# Mutating an antibody Fv against an MSS4 homolog

The target is the guanine nucleotide exchange factor MSS4 homolog from Syrphini.

Target sequence: MTESNVETEIAEINFENEISDGKNKNCVRCQFCNSLILSKKQGTYLQPNEVFNLPLIHAKNTVDPSEVETEPIKDFWTVGDVFQFENISVSKPVNNLKYLTCADCEKGPVGYQDLGTHKMCYVALSRVKYDK

Starting Fv, numbered sequentially along each chain: VH: DVQLQESGPSLVKPSQTLSLTCSVTGDSITNESWSWIRKFPGNRLEYMGYVTGDDITHYNPSLKSRISITRDTSKNQYYLDLNSVTTEDTATYYCANAELEYWGQGTLVTVSA VL: DIVLTQSPATLSVTPGNSVSLSCRASQSVGDILHWYQQKSHESPRLLIKYVDILESGIPSRFSGSGSGTDFTLSINSVETEDFGMYFCQQQTPTRTTFGGGTKLEIK

This is the structural model for those sequences.
């Protein structure tokens, strides 16, 4: 239904209910299998100066994330270490990045790890869901 | 450039607590996650658990009731406590970063009466 | 837990010959499969990360291949310094496990 050349506006999704003191108020979960990704208050909200073009969601082993269509994302949970996640898998390095996927269902990417900034991890707020 | 070294007793009696120290040089322990691994006689490796830079711990479920991993950032050290040991806990114990890129030299701990 | 099964348990080889070591996972681990070498009286050493990425300083005679559940470490023209234990390891951060190891020994 969308036009082939529709400008991809960054959706103005209201995430205010999920942010408390700059952190995730509720546990963060996989949209598809409900696996726990982040416990409460483990992610720090960030809106970077420039949007990140994150590959569209796909099942693992269907496409190379670096070769697929992307969408701009501006709202992230930042996490300083991949070991703070409960159920995250990472890709091989691609252009100094690793993509993050759900470890249980292997769908994603839900975010990326930037190898050039002390391995900081970024989870898109729009690619996950939250406990009530 | 990062170096890790285990220290602690080489002999522990059954039912006691095994306590080990890992001293880290070349980086602050707050900058990444750190783990304990052990190798049993017969060459089987077991990942025991880790502590993150934000002091979050995760433990192997087989050890969860007995294991504690803690840190002292002022000494740049992290620790393993394993309670209620038996002879089955005899192993070489290693500290390493959680990604297992840098390993200590290992220390053999024998649990014997 | 994801069980990693290595075979054979022991592999005897004459230096100069090539070998392949097998690691099979009980469920898919994707590309998160790493290989370690451990010689007598030494700590494990990372050889290959993410199936096929050679760690810096490791000789090019080592290589890795595979995907999903079946993985192979290959050593082309074994040198005497290569004898020892080899372990595969998978790492989803809260679910890290090791294989049982393959002992590479002189024939």
């Amino acid at each position: 239904m969308t036009e082939s050349n529709v400008e991809t506006e960054i959706a103005e999704i209201n995430f205010e209910n999920e942010i408390s003191d700059g952190k995730n108020k509720n546990c963060v979960r996989c949209q598809f299998c409900n696996s726990l990704i982040l416990s409460k208050k483990q992610g720090t909200y960030l809106q970077p100066n420039e949007v990140f073009n994150l590959p569209l969601i796909h099942a693992k082993n269907t496409v190379d994330p670096s070769e697929v269509e992307t969408e701009p994302i501006k709202d992230f949970w930042t996490v300083g270490d991949v070991f703070q996640f409960e159920n995250i898998s990472v890709s091989k390095p691609v252009n100094n990045l690793k993509y993050l996927t759900c470890a249980d269902c292997e769908k994603g990417p839900v975010g990326y790890q930037d190898l050039g900034t002390h391995k900081m991890c970024y989870v898109a707020l729009s690619r996950v869901k939250y406990d009530k | 450039d990062v170096q890790l070294q285990e220290s602690g007793p080489s002999l522990v009696k059954p039912s006691q607590t095994l306590s080990l120290t890992c001293s880290v040089t070349g980086d602050s322990i707050t900058n990444e996650s750190w783990s304990w691994i052990r190798k049993f006689p017969g060459n089987r490796l077991e990942y025991m658990g880790y502590v993150t830079g934000d002091d979050i711990t995760h433990y192997n479920p087989s050890l969860k009731s007995r294991i504690s991993i803690t840190r002292d950032t002022s000494k740049n050290q992290y620790y393993l406590d394993l309670n209620s040991v038996t002879t089955e806990d005899t192993a070489t114990y290693y500290c390493a970063n959680a990604e297992l890129e840098y390993w200590g030299q290992g220390t053999l701990v024998t649990v014997s009466a | 837990d994801i069980v990693l099964t290595q075979s054979p348990a022991t592999l005897s080889v004459t230096p100069g010959n090539s070998v392949s070591l097998s690691c099979r996972a009980s469920q898919s681990v994707g590309d998160i499969l790493h290989w370690y070498q451990q010689k007598s009286h030494e700590s494990p050493r990372l050889l290959i990360k993410y199936v096929d990425i050679l760690e810096s300083g490791i000789p090019s005679r080592f290589s890795g291949s595979g995907s999903g559940t079946d993985f192979t470490l290959s050593i082309n023209s074994v040198e005497t310094e290569d004898f020892g234990m080899y372990f595969c390891q998978q790492q989803t951060p809260t679910r890290t496990t090791f294989g049982g190891g393959t002992k590479l020994e002189i024939k």

All structures and outcomes here are predictions from a model, and none has been checked by experiment.

## Heavy S33T + light D52V

This variant is predicted to weaken binding, so the starting design remains the parent. Heavy T33 keeps serine's side-chain hydrogen bond to target D81 and its packing against target F83, but loses the backbone hydrogen bond to D81. Light V52, being uncharged, gives up the salt bridge to target K92. Either loss could be responsible.

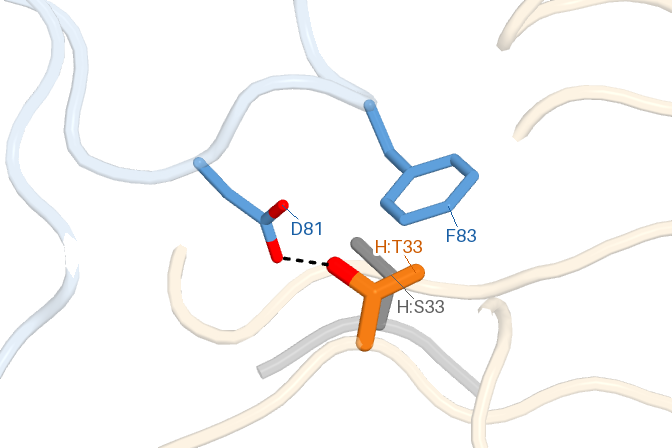
Heavy S33T beside target D81 and F83, with the old side chain gray, the new one orange and target residues blue. These views use one predicted model apiece and draw its polar contacts as dashes; the text follows the consensus of the predictions, so the two can differ.

## Heavy T52S + light D31R

Predicted binding is sharply reduced, and the model cannot place the Fv reliably. In the parent, heavy T52 lies against target F83 and Q84, and light D31 against target K92. Serine removes a methyl group that may support packing, while arginine may be repelled by the lysine.

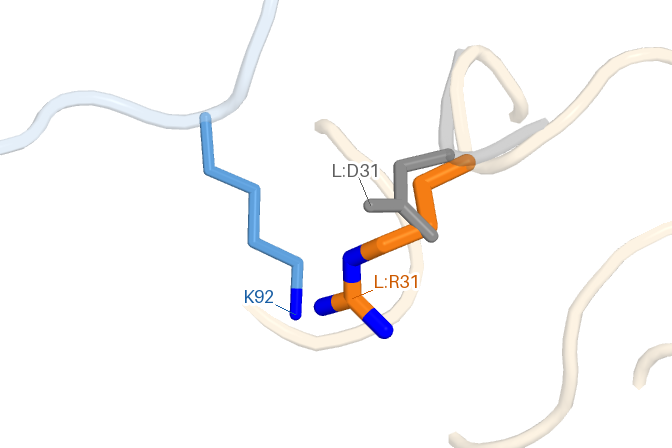
Light D31R near target K92, with the variant overlaid on the parent's pose.

## Heavy I56V + light I53D

These mutations are expected to hurt considerably. Light I53 only grazes target P93, whereas aspartate forms a salt bridge with target K92. However, the shorter heavy V56 largely withdraws from target Q42, heavy T52 leaves target F83, and light D31 stops packing against K92. The new charge pair apparently cannot make up for the lost packing.

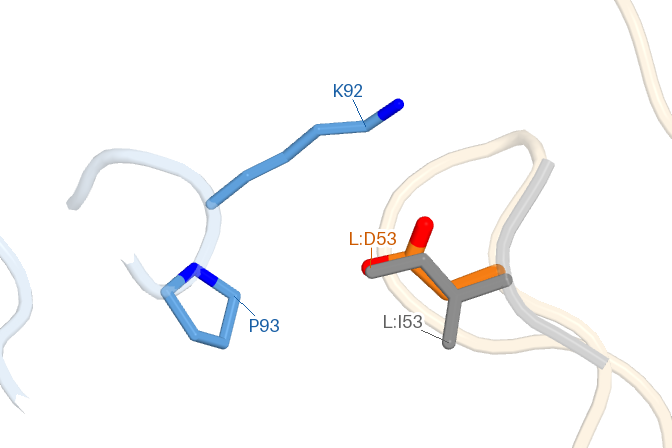
Light I53D with target K92 and P93.

## Heavy A98I + light P93Y

The pair is predicted to weaken binding greatly, leaving no dependable bound structure. Both original residues touch target F83, and light P93 also meets target V82. Larger side chains may simply not fit against this helical stretch, and replacing proline could also loosen light CDR3.

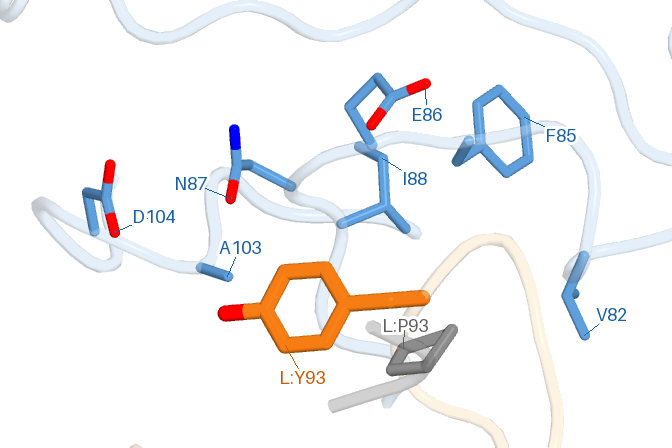
Light P93Y among target residues including V82, N87, A103 and D104.

## Light G30S + light R95Y

Predicted binding falls steeply, and the placement of the Fv becomes uncertain. Light G30 has no lasting target contact, but light R95 hydrogen-bonds to target N87 and pairs with target D104. Tyrosine cannot supply that positive charge, which is a plausible cause, though losing glycine's backbone freedom may also matter.

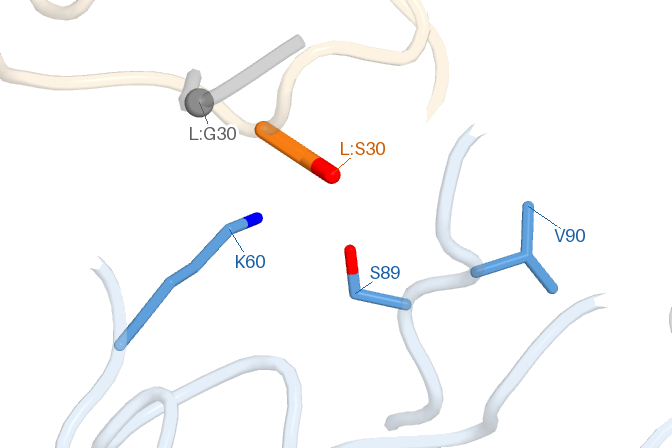
Light G30S superimposed on the parent's pose, near target K60, S89 and V90.

## Heavy H58R + heavy E99D

Predicted binding is improved, and this variant becomes the parent. Heavy H58 makes no steady contact, whereas arginine forms a salt bridge with target E86 and hydrogen-bonds to the backbone of target F83, Q84 and F85. Its long, positive side chain suits the carbonyls typically exposed where a helix ends.

Heavy D99 preserves glutamate's packing against F83 and salt bridge to target K119. Elsewhere, heavy N31 gains contact with target H118, and heavy I56 with Q84. The contacts point toward the arginine, but neither mutation is tested alone.

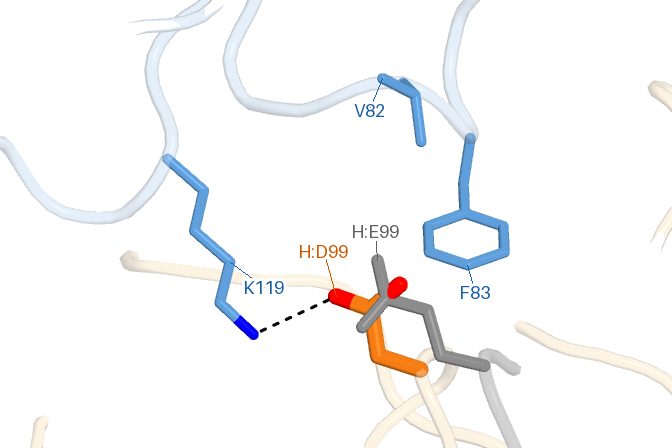
Heavy E99D with target V82, F83 and K119.

## Heavy S33K + heavy A98G

Against the new parent, this combination is expected to hurt badly, and no convincing complex emerges. Lysine might seem a natural partner for target D81, but heavy S33 already hydrogen-bonds there while touching target F83, so a long side chain may have no room. Glycine also removes the methyl group that heavy A98 sets against F83.

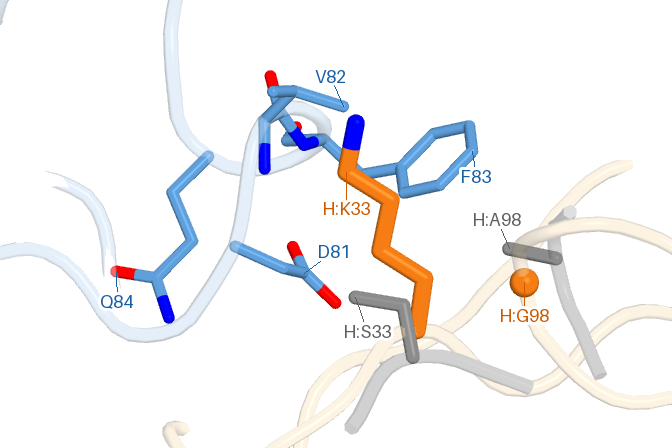
Heavy S33K + heavy A98G laid over the parent's pose, beside target D81, V82, F83 and Q84.

## Heavy S33M + heavy R58Y

Binding is predicted to be much weaker, with no trustworthy pose to inspect. Methionine lacks the hydroxyl that heavy S33 offers target D81. Tyrosine cannot reproduce heavy R58's salt bridge to target E86 and is unlikely to match its bonds to the target backbone. Polar contacts on both sides of target F83 probably suffer.

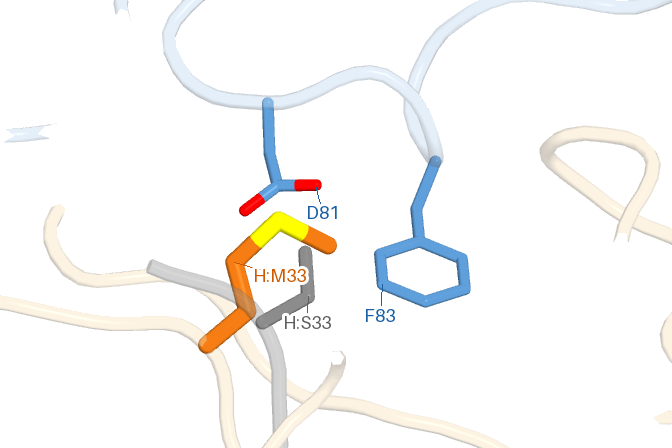
Heavy S33M next to target D81 and F83.

## Heavy D54Y + light I32F

This variant strongly reduces predicted binding. Heavy Y54 still rests against target Q84 but lacks aspartate's hydrogen bond to it. Light F32 packs against target V90, which isoleucine only brushes. Meanwhile, target F83 loses its backbone bond from heavy R58 and its contact with light Q91, suggesting that the added bulk disturbs the central fit.

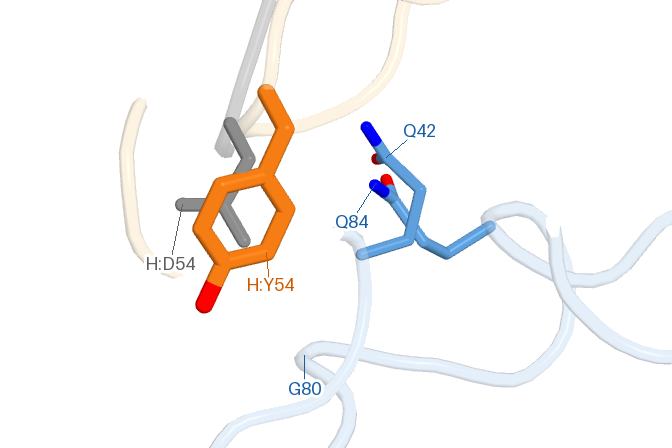
Heavy D54Y with target Q42, G80 and Q84.

## Heavy S33W + heavy A98P

A large loss of binding is predicted, and the model settles on no clear arrangement. The parent has small residues against target F83 at both positions. Tryptophan probably crowds that space while sacrificing serine's hydroxyl bond to target D81, and proline may distort the base of heavy CDR3.

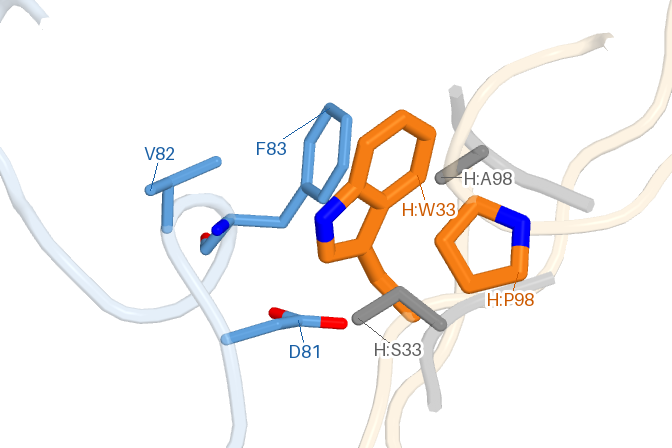
Heavy S33W + heavy A98P overlaid on the parent's pose, with target D81, V82 and F83.

## Heavy S33T + light Y50T

Predicted binding is greatly reduced. Heavy T33 again loses the backbone bond to target D81. Light Y50 spreads across target K92, P93 and K98 and hydrogen-bonds to K98, while threonine hardly reaches K92. Heavy R58 also loses its bond to the target F83 backbone. The drop exceeds that of the earlier S33T variant, hinting that a short residue at light 50 is costly, although the parents differ.

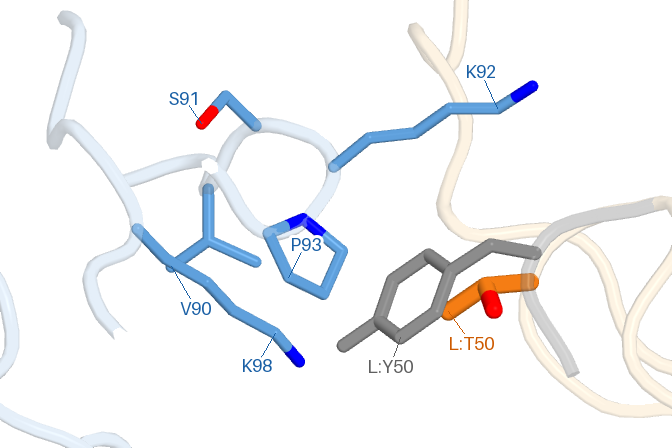
Light Y50T facing target V90, S91, K92, P93 and K98.

## Heavy D27Q + heavy Y50I

Together these are expected to hurt severely. Heavy I50 still touches target F83 but has no hydroxyl to bond to its backbone as tyrosine does. Heavy S33 also loses its F83 packing and its backbone bond to target D81. Heavy D27Q gives up only a glancing contact with target H118, making the tyrosine's removal the likelier cause.

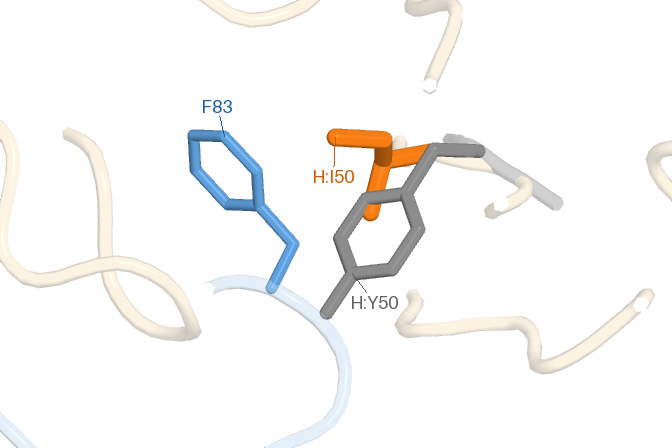
Heavy Y50I beside target F83.

## Heavy Y50L + heavy N97R

The variant is predicted to weaken binding. Leucine likewise keeps the packing against target F83 without the backbone bond. Heavy N97 lightly touches target K119, while arginine finds no stable partner. The Fv shifts: light P93 and T94 gain contacts, but heavy S33 and R58 lose backbone bonds with target D81 and F83, respectively. Hydrophobic contact alone seems insufficient at heavy 50.

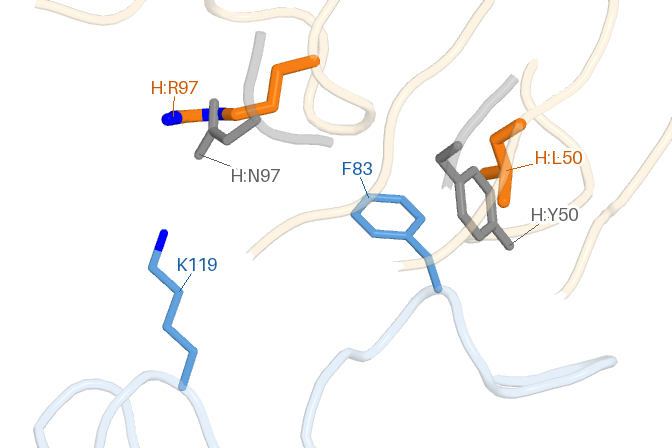
Heavy Y50L + heavy N97R with target F83 and K119.

## Light G30R + light T94R

These mutations are predicted to strengthen binding, and both pass into the next parent. Where light G30 has no steady contact, arginine forms a salt bridge with target E106 and hydrogen-bonds to target S89 and T101. Light R94 turns threonine's marginal contact with target E86 into a salt bridge. Each brings positive charge to an acidic loop residue, so both may contribute.

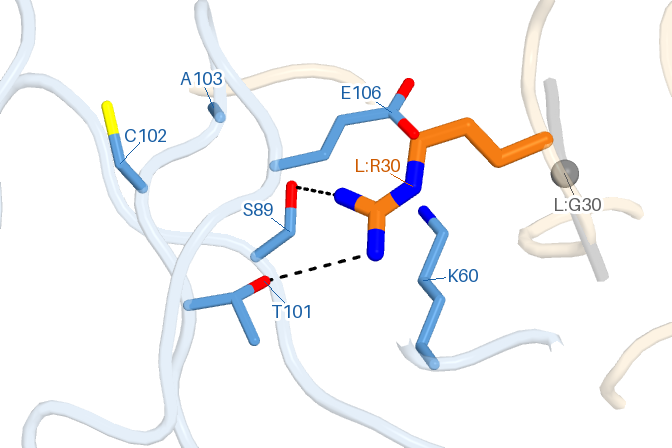
Light G30R among target residues including S89, T101 and E106.

## Heavy D54N + light Y50M

This pair is expected to help, and the variant takes over as parent. Heavy N54 retains the packing and hydrogen bond with target Q84 and adds a bond to target Q42, plausibly because an amide can donate as well as accept.

Light M50 keeps contact with target K92 but gives up tyrosine's contacts with target V90, P93 and K98. The ring thus appears dispensable here. The contacts do not explain any benefit from methionine, which may merely be tolerated.

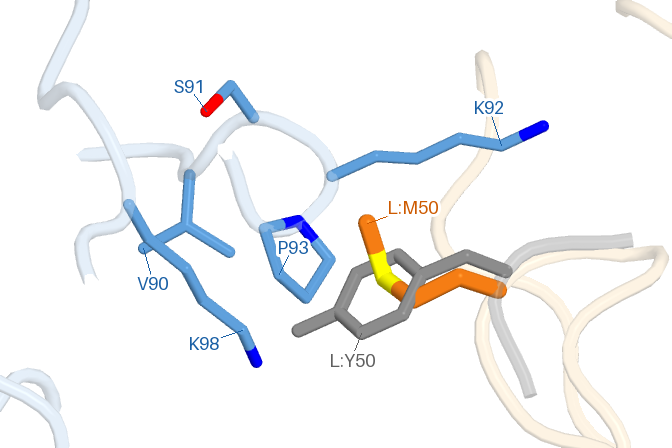
Light Y50M alongside target V90, S91, K92, P93 and K98.

## Heavy T52V + heavy E101M

Predicted binding drops far below the parent's. Valine resembles threonine in shape, yet heavy V52 trades contact with target F83 for target D81, and nearby heavy N54 loses its hydrogen bonds to target Q42 and Q84. Heavy M101 forfeits the salt bridge to target K119. Both the hydroxyl and the charge may matter, but their effects cannot be separated.

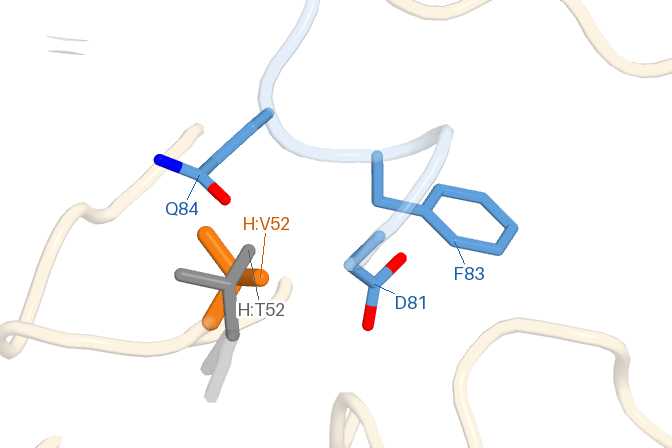
Heavy T52V with target D81, F83 and Q84.

## Heavy E32L + light Q91A

Predicted binding is essentially unchanged, so the parent is kept. Heavy L32 exchanges a salt bridge with target K119 for packing against target H118, which also gains a hydrogen bond from heavy D27. Light A91 no longer reaches target F83. The gains may offset the losses, or the lost contacts may contribute little.

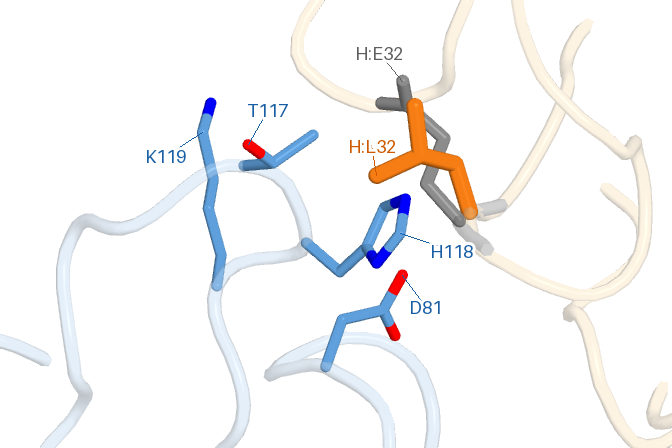
Heavy E32L near target D81, T117, H118 and K119.

## The final design

The best design overall carries heavy D54N + H58R + E99D and light G30R + Y50M + T94R. Its predicted binding is much stronger than that of the starting Fv, and its interface is modelled with confidence.

Final sequence: VH: DVQLQESGPSLVKPSQTLSLTCSVTGDSITNESWSWIRKFPGNRLEYMGYVTGNDITRYNPSLKSRISITRDTSKNQYYLDLNSVTTEDTATYYCANADLEYWGQGTLVTVSA VL: DIVLTQSPATLSVTPGNSVSLSCRASQSVRDILHWYQQKSHESPRLLIKMVDILESGIPSRFSGSGSGTDFTLSINSVETEDFGMYFCQQQTPRRTTFGGGTKLEIK

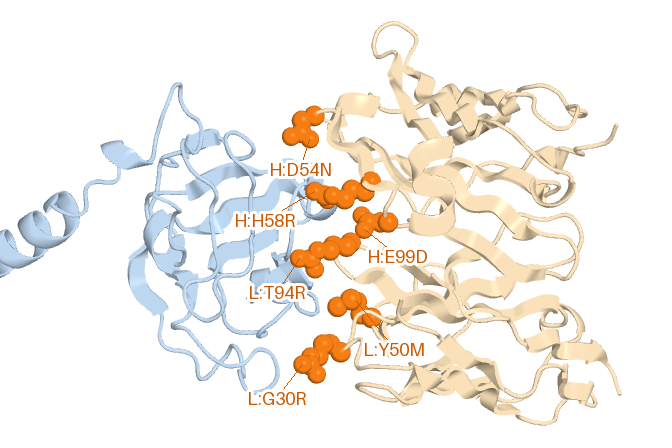
The final complex, with the target pale blue, the binder pale orange and side chains that differ from the start as orange spheres.

## What this target wants from a binder

The predictions favor a close fit around target F83, supported by hydrogen bonds. That means small residues at heavy 33 and 98, with serine at 33 bonding to target D81, plus threonine at heavy 52 and tyrosine at heavy 50 to reach the F83 backbone. Arginine at heavy 58 suits the neighboring target backbone and E86, and asparagine at heavy 54 suits target Q42 and Q84.

Around that center, they favor complementary charge: acidic heavy 99 and 101 toward target K119, acidic light 31 and 52 near target K92, and arginine at light 30 toward target E106. Light R94 is also retained, although its salt bridge is absent from the final model. Light 50 accommodates tyrosine or methionine, both long enough to lie against K92, while heavy 32 and light 91 appear more forgiving.

The changes to avoid, all judged from paired mutations, are enlarging heavy 33, heavy 98 or light 93, removing light R95, and replacing the polar groups at heavy 50, 52 or 101 with hydrophobic ones. A new contact at the edge is not expected to pay off if the fit around target F83 loosens in exchange.